# A nanobody against a NUDIX domain protein, mutation by mutation

The target, a NUDIX domain-containing protein from Marinilabiliaceae: MDGSFNIRVYGLCVREGYILLSDEVFQGIEMTKFPGGGLEYGEGTVACLHREFEEERIGKVRSLTHYYTTDFFQAALFFEKTQLLSIYYLVDVEPRADFPVCNRAQFSLGSGGQQLRWVRLQELRAEDLTFPIDRKVVELLQSDAALLS

The starting binder, a 126-residue nanobody (VHH): QVQLQESGGGLVQAGGSLRLSCAASGNTSGILVMGWYRQAPGKERELVASIFRDGSTNYADSVKGRFTISRDNAKNTVYLQMNSLKPEDTAVYYCAAAEGPVDPDGGYYFDEDVYWGQGTQVTVSS

The predicted pose of the binder on its target:
Amino acid sequence: MDGSFNIRVYGLCVREGYILLSDEVFQGIEMTKFPGGGLEYGEGTVACLHREFEEERIGKVRSLTHYYTTDFFQAALFFEKTQLLSIYYLVDVEPRADFPVCNRAQFSLGSGGQQLRWVRLQELRAEDLTFPIDRKVVELLQSDAALLS
Amino acid sequence: QVQLQESGGGLVQAGGSLRLSCAASGNTSGILVMGWYRQAPGKERELVASIFRDGSTNYADSVKGRFTISRDNAKNTVYLQMNSLKPEDTAVYYCAAAEGPVDPDGGYYFDEDVYWGQGTQVTVSS
């Protein structure tokens, strides 16, 4: 039996020194992630990010550049033979709405909800993100002198 | 800390049934998923079945239609009903549990936050 891949595509939306975070609630669990989602069969990673940003009402992707792809094996435990591959793009987005600037996570919409917010990139810390792979991406961002300047 | 205690293993003839139980004790309020893995001699540990707090379940293809996972939330206990057992089901069965958060997209791993039981032997004779 061959295993399967769960391929995720996320956007690092940096604008005027701020980066966009997504506060989400799933099955009563609060989490903060970068915006994006799962790759579907029949589309490439660029098309996936465009689709996810439209579905999540984030905005129009004007351009994107590959930033990071996970380079280690990550099992999705408690799922039948599934491994993860996460792909991050730096994204220039035209936002659909004026999302708030807020350092505190926002979970007021409840289960199934998603609330987008801007945080100052220089102040972003790994612990602001829920999952280990996103935290590693924050560490990369914080060591990236070109992005922070 | 969470401790897991399996019971219900044993010797059974092919075509028979067994019911495994796994009781969780300790600080169990954070457990979001429980399940069963098995390991036969010389083989890698593999998922058998899992059940999430919301009741959703996953099964290995090799056991679908024969095994059923269920949970008693009041007792923090999961059960694995194993029917139509085959010699290929012979293995040590391990209860496993993980605390949140769990990425709904399957993007999180629990290696450091997974609790494992000691295992219970299931032997299916032909």

Residues are numbered sequentially along each chain, without an antibody numbering scheme. Every structure and binding outcome described here was computed, and none was measured.

In the starting model, target F78 projected from a loop into a pocket lined by binder V33, Y37, L47, S50, F52, A96, A98 and F110. The binder's long CDR3 loop lay across a largely nonpolar patch formed by target F26, M31, T130 and F131. It also brought its acidic D103 and D105 up to target R8 and K33, positively charged residues on the target's strands.

## The nonpolar patch and the pocket for target F78

Step 1 was P101→T, at a CDR3 proline that rested against target T130 and F131. As a variant of the starting design, it was a weaker predicted binder and was dropped. It could not be placed reliably on the target, so its contacts were unknown. Proline may have supplied both a nonpolar surface and a backbone restraint that threonine lacked.

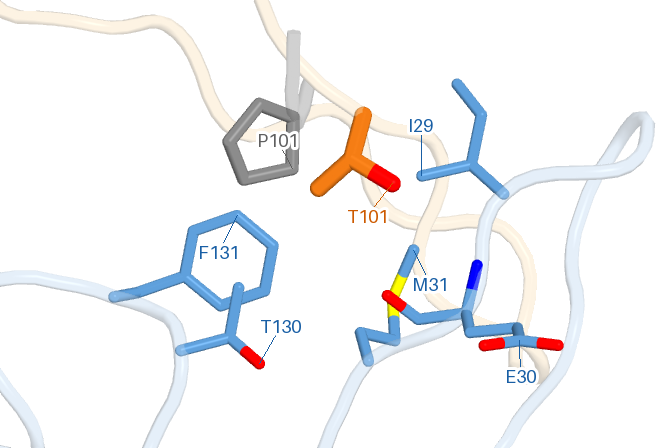
Binder P101→T, laid onto the earlier design's pose, with the old side chain in gray, the new one in orange, and target residues including M31, T130 and F131 in blue. In every panel, a dashed line is a polar contact in that particular model; the discussion ignores those that don't recur across predictions.

Step 2 combined S50→M/A98→M/D103→Y. Binder S50 in CDR2 and A98 in CDR3 both touched target F78, with S50 also hydrogen-bonding to its backbone. Binder D103 formed a salt bridge with target K33 and lay against F131. I'd call this combination a predicted loser, and the starting design stayed. No dependable pose emerged. The methionines may have crowded the pocket, but their effect could not be separated from the tyrosine's.

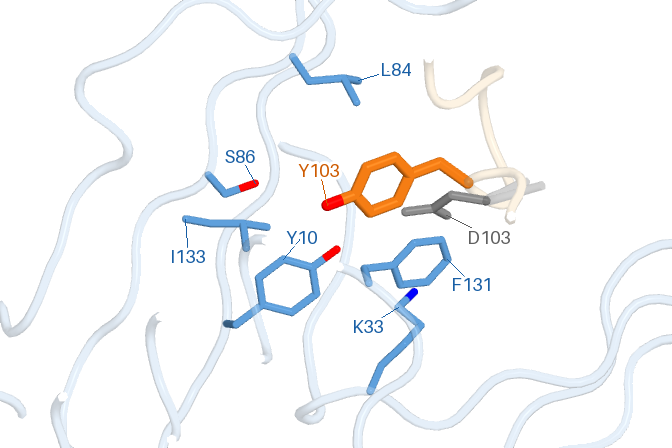
Binder D103→Y, with target Y10, K33, F131 and I133.

Step 3 was S50→P/A97→L/D103→S, again replacing the serine at target F78 and the aspartate at target K33, along with a CDR3 alanine that only grazed F78. These mutations left predicted binding as it was and were not kept. The pose shifted: binder P50 touched target F78 without the hydrogen bond, S103 met target M31, and framework E44 gained a salt bridge with target K81. The new contacts may have offset the lost ones.

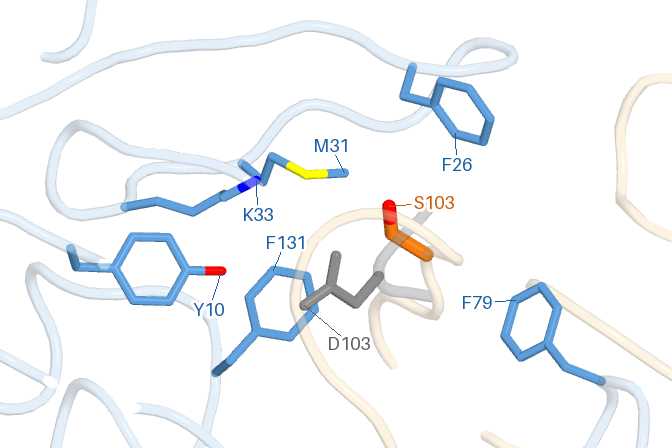
Binder D103→S, with target F26, M31, K33 and F131.

## The charged patch at target R8 and K33

Step 4 introduced D54→P/D103→E/G106→D. Binder D54 in CDR2 had hydrogen-bonded to target Q27, D103 had paired with target K33, and G106 in CDR3 had only brushed target N6, A76 and L84. The variant was modelled as an equally effective binder and was set aside. Binder E103 reached both target R8 and K33, while D106 bonded to target N6 and R8. However, the hydrogen bond to target Q27 disappeared, as did the packing of binder D105 against target R8, which may explain why the extra salt bridges brought no net gain.

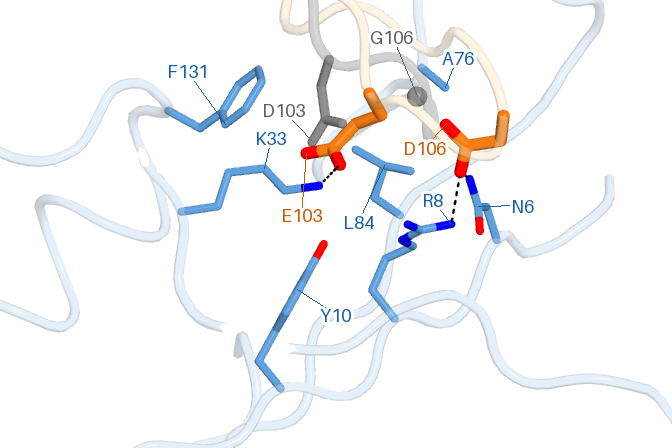
Binder D103→E/G106→D, with target N6, R8, K33 and F131.

Step 5, D105→Q, removed a CDR3 charge that had formed salt bridges with target R8 and K33, alongside a backbone hydrogen bond to N6. I'd call it neutral for predicted binding, and it was not retained. The glutamine made backbone hydrogen bonds with target N6 and R8, and binder Y108 settled against target Q74 and L84. The aspartate's salt bridges therefore seemed replaceable.

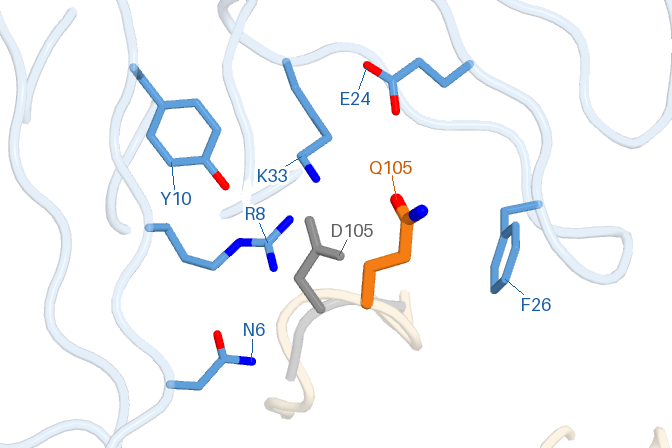
Binder D105→Q, with target N6, R8, E24 and K33.

Step 6 was L32→I/D105→W/G107→L. Besides replacing that same aspartate, it changed a CDR1 leucine lying against target I29 and a CDR3 glycine that skimmed target L84. Computed binding was essentially unchanged, so the starting design remained. Binder I32 still met target I29, W105 lay against target R8 and kept the backbone bond to N6, and L107 reached target F79. This stretch of CDR3 apparently had room for large side chains.

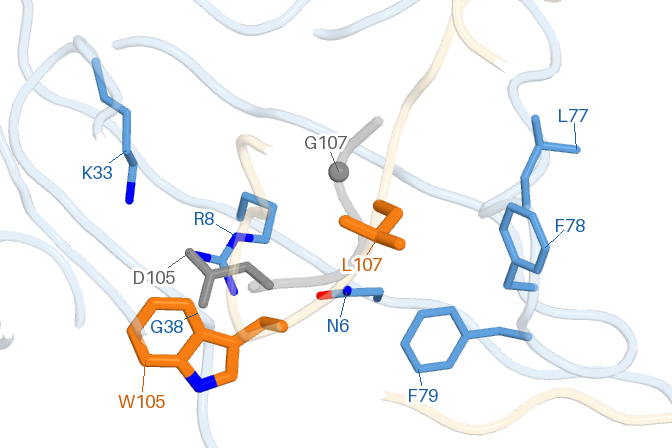
Binder D105→W/G107→L, with target N6, R8, K33 and F79.

## In and around the target's F78 loop

Step 7, F110→T, removed a CDR3 ring that sat against target L77 and F78. It gave an equally effective predicted binder and was not carried forward. The threonine made only glancing contact, but binder Y108 picked up target L84 and I133, and Y109 gained a backbone hydrogen bond with target Q74. These neighbors may have compensated for the missing ring.

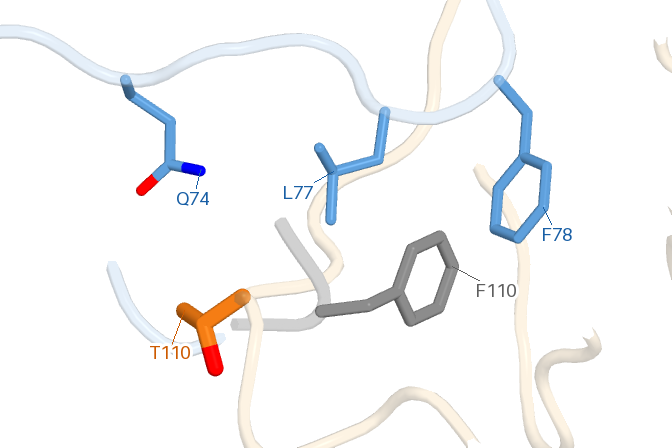
Binder F110→T, with target Q74, L77 and F78.

Step 8 combined D54→E/P101→E/Y109→R. Binder D54 had bonded to target Q27, P101 had covered target T130 and F131, and Y109 in CDR3 had touched target Q74. I'd call the set a loser for modelled binding, and it was discarded. The model offered no trustworthy contacts. Losing P101 was a plausible cause, given step 1, although the other mutations could have contributed.

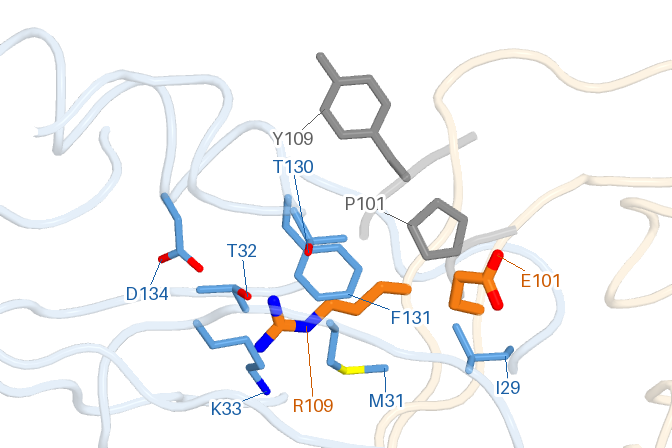
Binder P101→E/Y109→R, laid onto the earlier design's pose, with target M31, K33, T130, F131 and D134.

Step 9, V33→A, shortened a CDR1 side chain that lined the pocket for target F78. It left expected binding as it was, and the starting design remained the best design so far. The alanine still touched target F78, and binder P101 gained contact with target I29. A methyl group was apparently enough for this wall of the pocket.

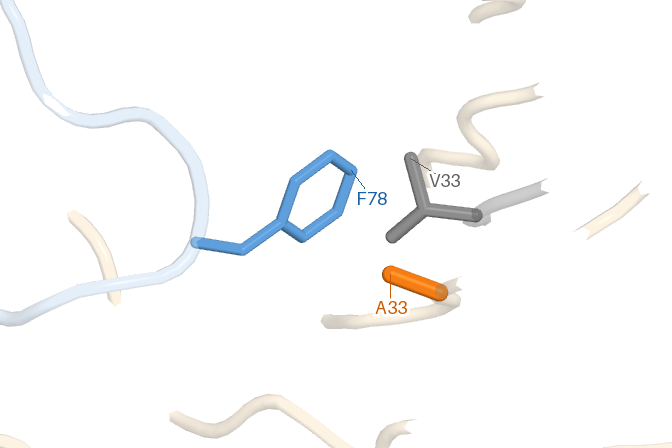
Binder V33→A, with target F78.

Step 10, S50→F, replaced the serine that touched target F78 and hydrogen-bonded to its backbone. The variant was a weaker binder in the prediction and was rejected. Its position on the target was uncertain, but the new ring probably competed with target F78 for space. Crowding fitted the earlier steps better than a lost hydrogen bond alone, since the combination with compact proline here was tolerated and the one with methionine was not.

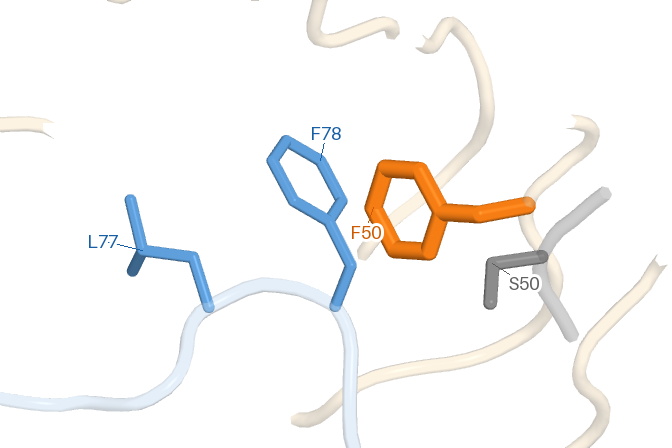
Binder S50→F, with target L77 and F78.

Step 11, D111→Y, changed a CDR3 residue that scarcely reached target L77. I'd call it neutral in the computation, and it was not adopted. The tyrosine made equally little contact, suggesting that this position lay too far toward the rim for a larger side chain to help.

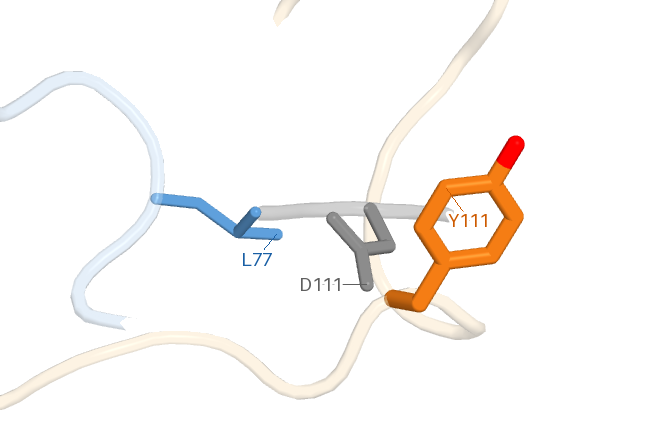
Binder D111→Y, with target L77.

## The middle of CDR3 and the target's strands

Step 12 was P104→L/G106→K/G107→S. Binder P104 had nestled against target F26 and M31, while both glycines lightly touched target L84, with G106 also near target N6 and A76. Together the mutations weakened predicted binding and were dropped. No reliable complex was obtained. Lysine may have been repelled by target R8, or replacing a proline and both glycines may have disturbed the loop's shape.

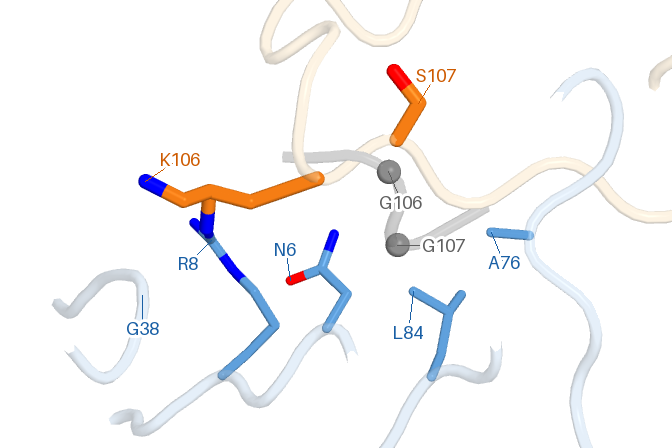
Binder G106→K/G107→S, with target N6, R8, A76 and L84.

Step 13, D105→R, reversed the charge of the aspartate paired with target R8 and K33. As a variant of the starting design, it was a stronger predicted binder and became the best design so far. The arginine formed a salt bridge with target E24, lay against F26, and made backbone hydrogen bonds with R8, Y10 and K33. Binder D103 also gained target M31, and Y108 gained target L84.

Arginine's length and charge probably let it use an acidic partner within an otherwise positive patch, outweighing its closeness to target K33. Glutamine and tryptophan could not have formed that salt bridge, which fitted their neutral outcomes.

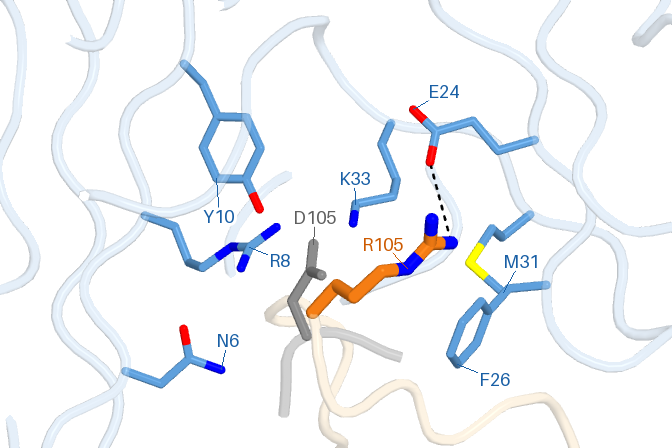
Binder D105→R, with target R8, Y10, E24, F26 and K33.

## Nonpolar contacts of CDR3 and CDR1

Step 14 added V102→P to the design carrying R105, in which this CDR3 valine leaned on target F79. I'd call it a loser by a large predicted margin, and the valine stayed. There was no credible pose to inspect. Proline restricts the backbone and removes its amide hydrogen, so placing one directly after binder P101 may have distorted the loop.

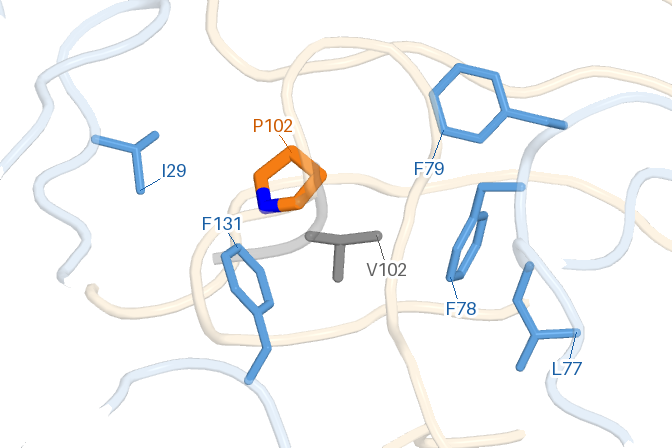
Binder V102→P, with target L77, F78 and F79.

Step 15 was F110→D. In the best design so far, this ring contacted target F72, Q74 and P132. The mutation left modelled binding about where it was and was not taken up. The aspartate only brushed target Q74, while binder D54 gained a hydrogen bond to target Q27. As with threonine in step 7, the ring appeared dispensable despite its contacts.

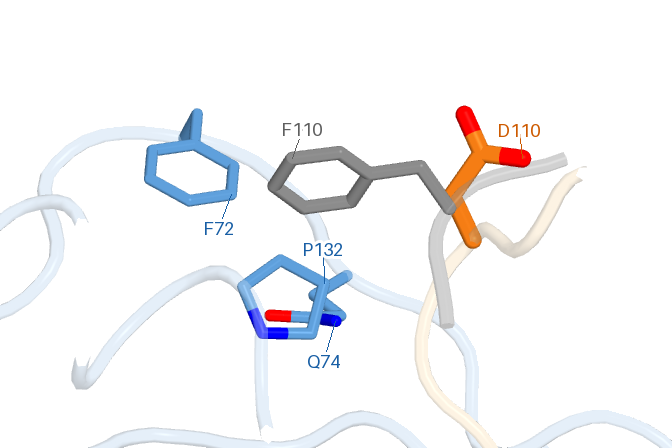
Binder F110→D, with target F72, Q74 and P132.

Step 16, L32→W, enlarged the CDR1 side chain resting on target I29. Compared with the best design so far, the variant was expected to bind more weakly, so it was discarded. Its placement was unresolved. Since isoleucine had been tolerated in step 6, tryptophan's bulk was the likely difficulty.

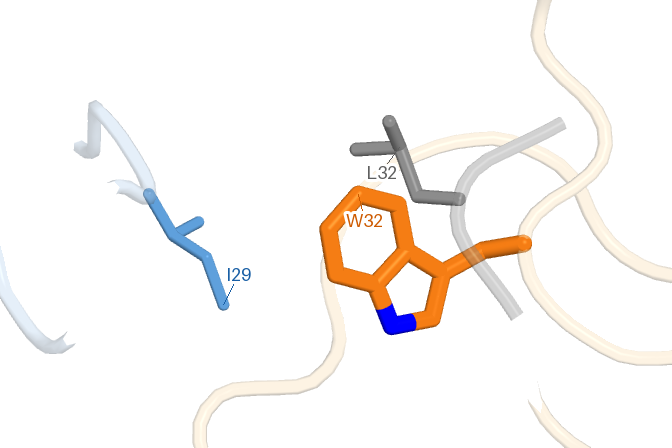
Binder L32→W, with target I29.

## The pocket wall and the length of CDR3

Step 17 combined V33→A/G106→D/F110→D. Binder V33 had touched target F78, G106 had hovered by target N6, R8, Y10 and L84, and F110 had lain against target F72, Q74 and P132. I'd call the combination a predicted winner, and all three mutations joined R105 in the best design so far. Binder D106 formed a salt bridge with target R8, a backbone hydrogen bond with N6 and a contact with L84. Binder A33 kept target F78, and D110 kept target P132. The pocket also rearranged, with binder F52 and N58 gaining contact with target F78 as binder A98 and V114 lost it.

The D106 contacts offered a tempting explanation, but no step isolated that mutation. Each of the three had appeared in a neutral variant before, so the benefit may have depended on their combination or on the neighboring R105.

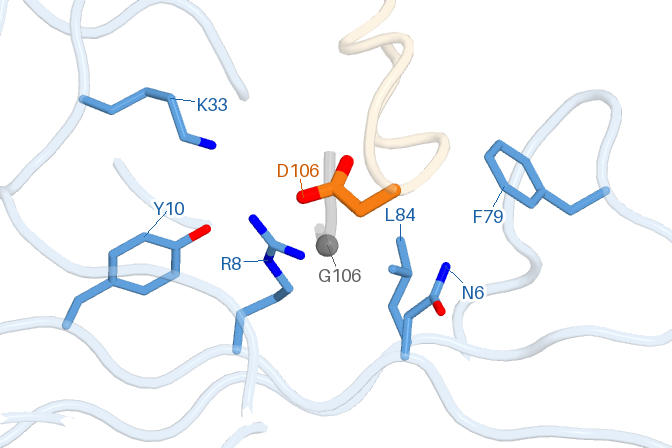
Binder G106→D, with the two designs superimposed beside target N6, R8, Y10, K33 and L84.

Step 18, E99→A, removed an acidic side chain near the start of CDR3 that had no lasting contact with the target. It greatly strengthened predicted binding and was kept. The alanine had no lasting contact either, so direct contacts did not explain the result. One possibility was that removing a charge from an already acidic loop helped it adopt its bound shape.

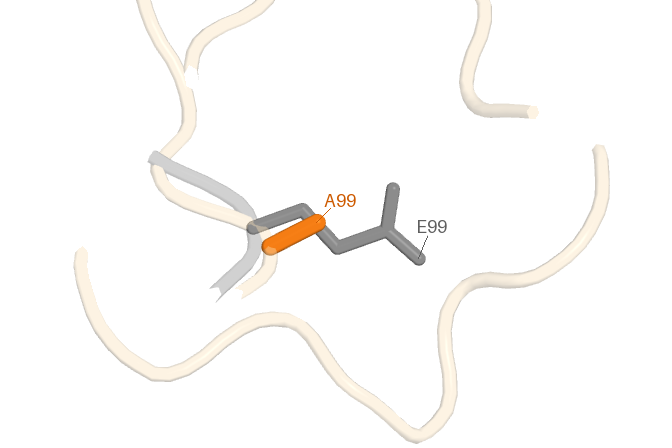
Binder E99→A, with no target residue close enough to be drawn.

## The whole interface

The best design overall carried V33→A/E99→A/D105→R/G106→D/F110→D. It was predicted to bind far better than the starting design, and its interface was modelled with confidence.

Its sequence: QVQLQESGGGLVQAGGSLRLSCAASGNTSGILAMGWYRQAPGKERELVASIFRDGSTNYADSVKGRFTISRDNAKNTVYLQMNSLKPEDTAVYYCAAAAGPVDPRDGYYDDEDVYWGQGTQVTVSS

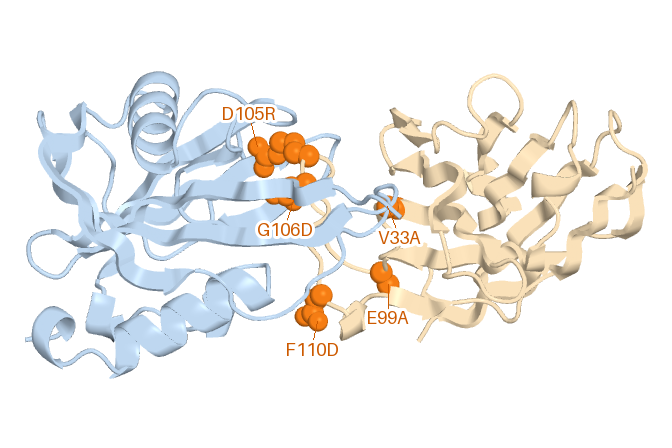
The whole final complex, with the target in pale blue, the binder in pale orange, and the side chains that differ from the start as orange spheres.

The predictions favored a binder that left room for target F78, with small residues at 33, 50 and 96 among the larger Y37, L47 and F52, and a hydrogen bond from Y37 to the target backbone. They also favored a medium-sized aliphatic residue at binder 32 against target I29. In CDR3, the favored design kept P101 against target T130 and F131, V102 against target L77, and P104 against target F26.

At the charged patch, the preferred arrangement was mixed: binder D103 and D106 for target K33 and R8, with the long, positive R105 reaching target E24. Beside them, binder Y108 spread across target Y10, L84, F131 and I133. Binder 110 did not need a ring, and its aspartate ended up paired with target R135. Alanine was strongly preferred to glutamate at binder 99, although neither held a contact.

The predictions argued against bulky aromatics at binder 32 or 50, against giving up P101, and against proline at 102. Methionines in the pocket and lysine at 106 were also suspect, though they were tried only alongside other mutations.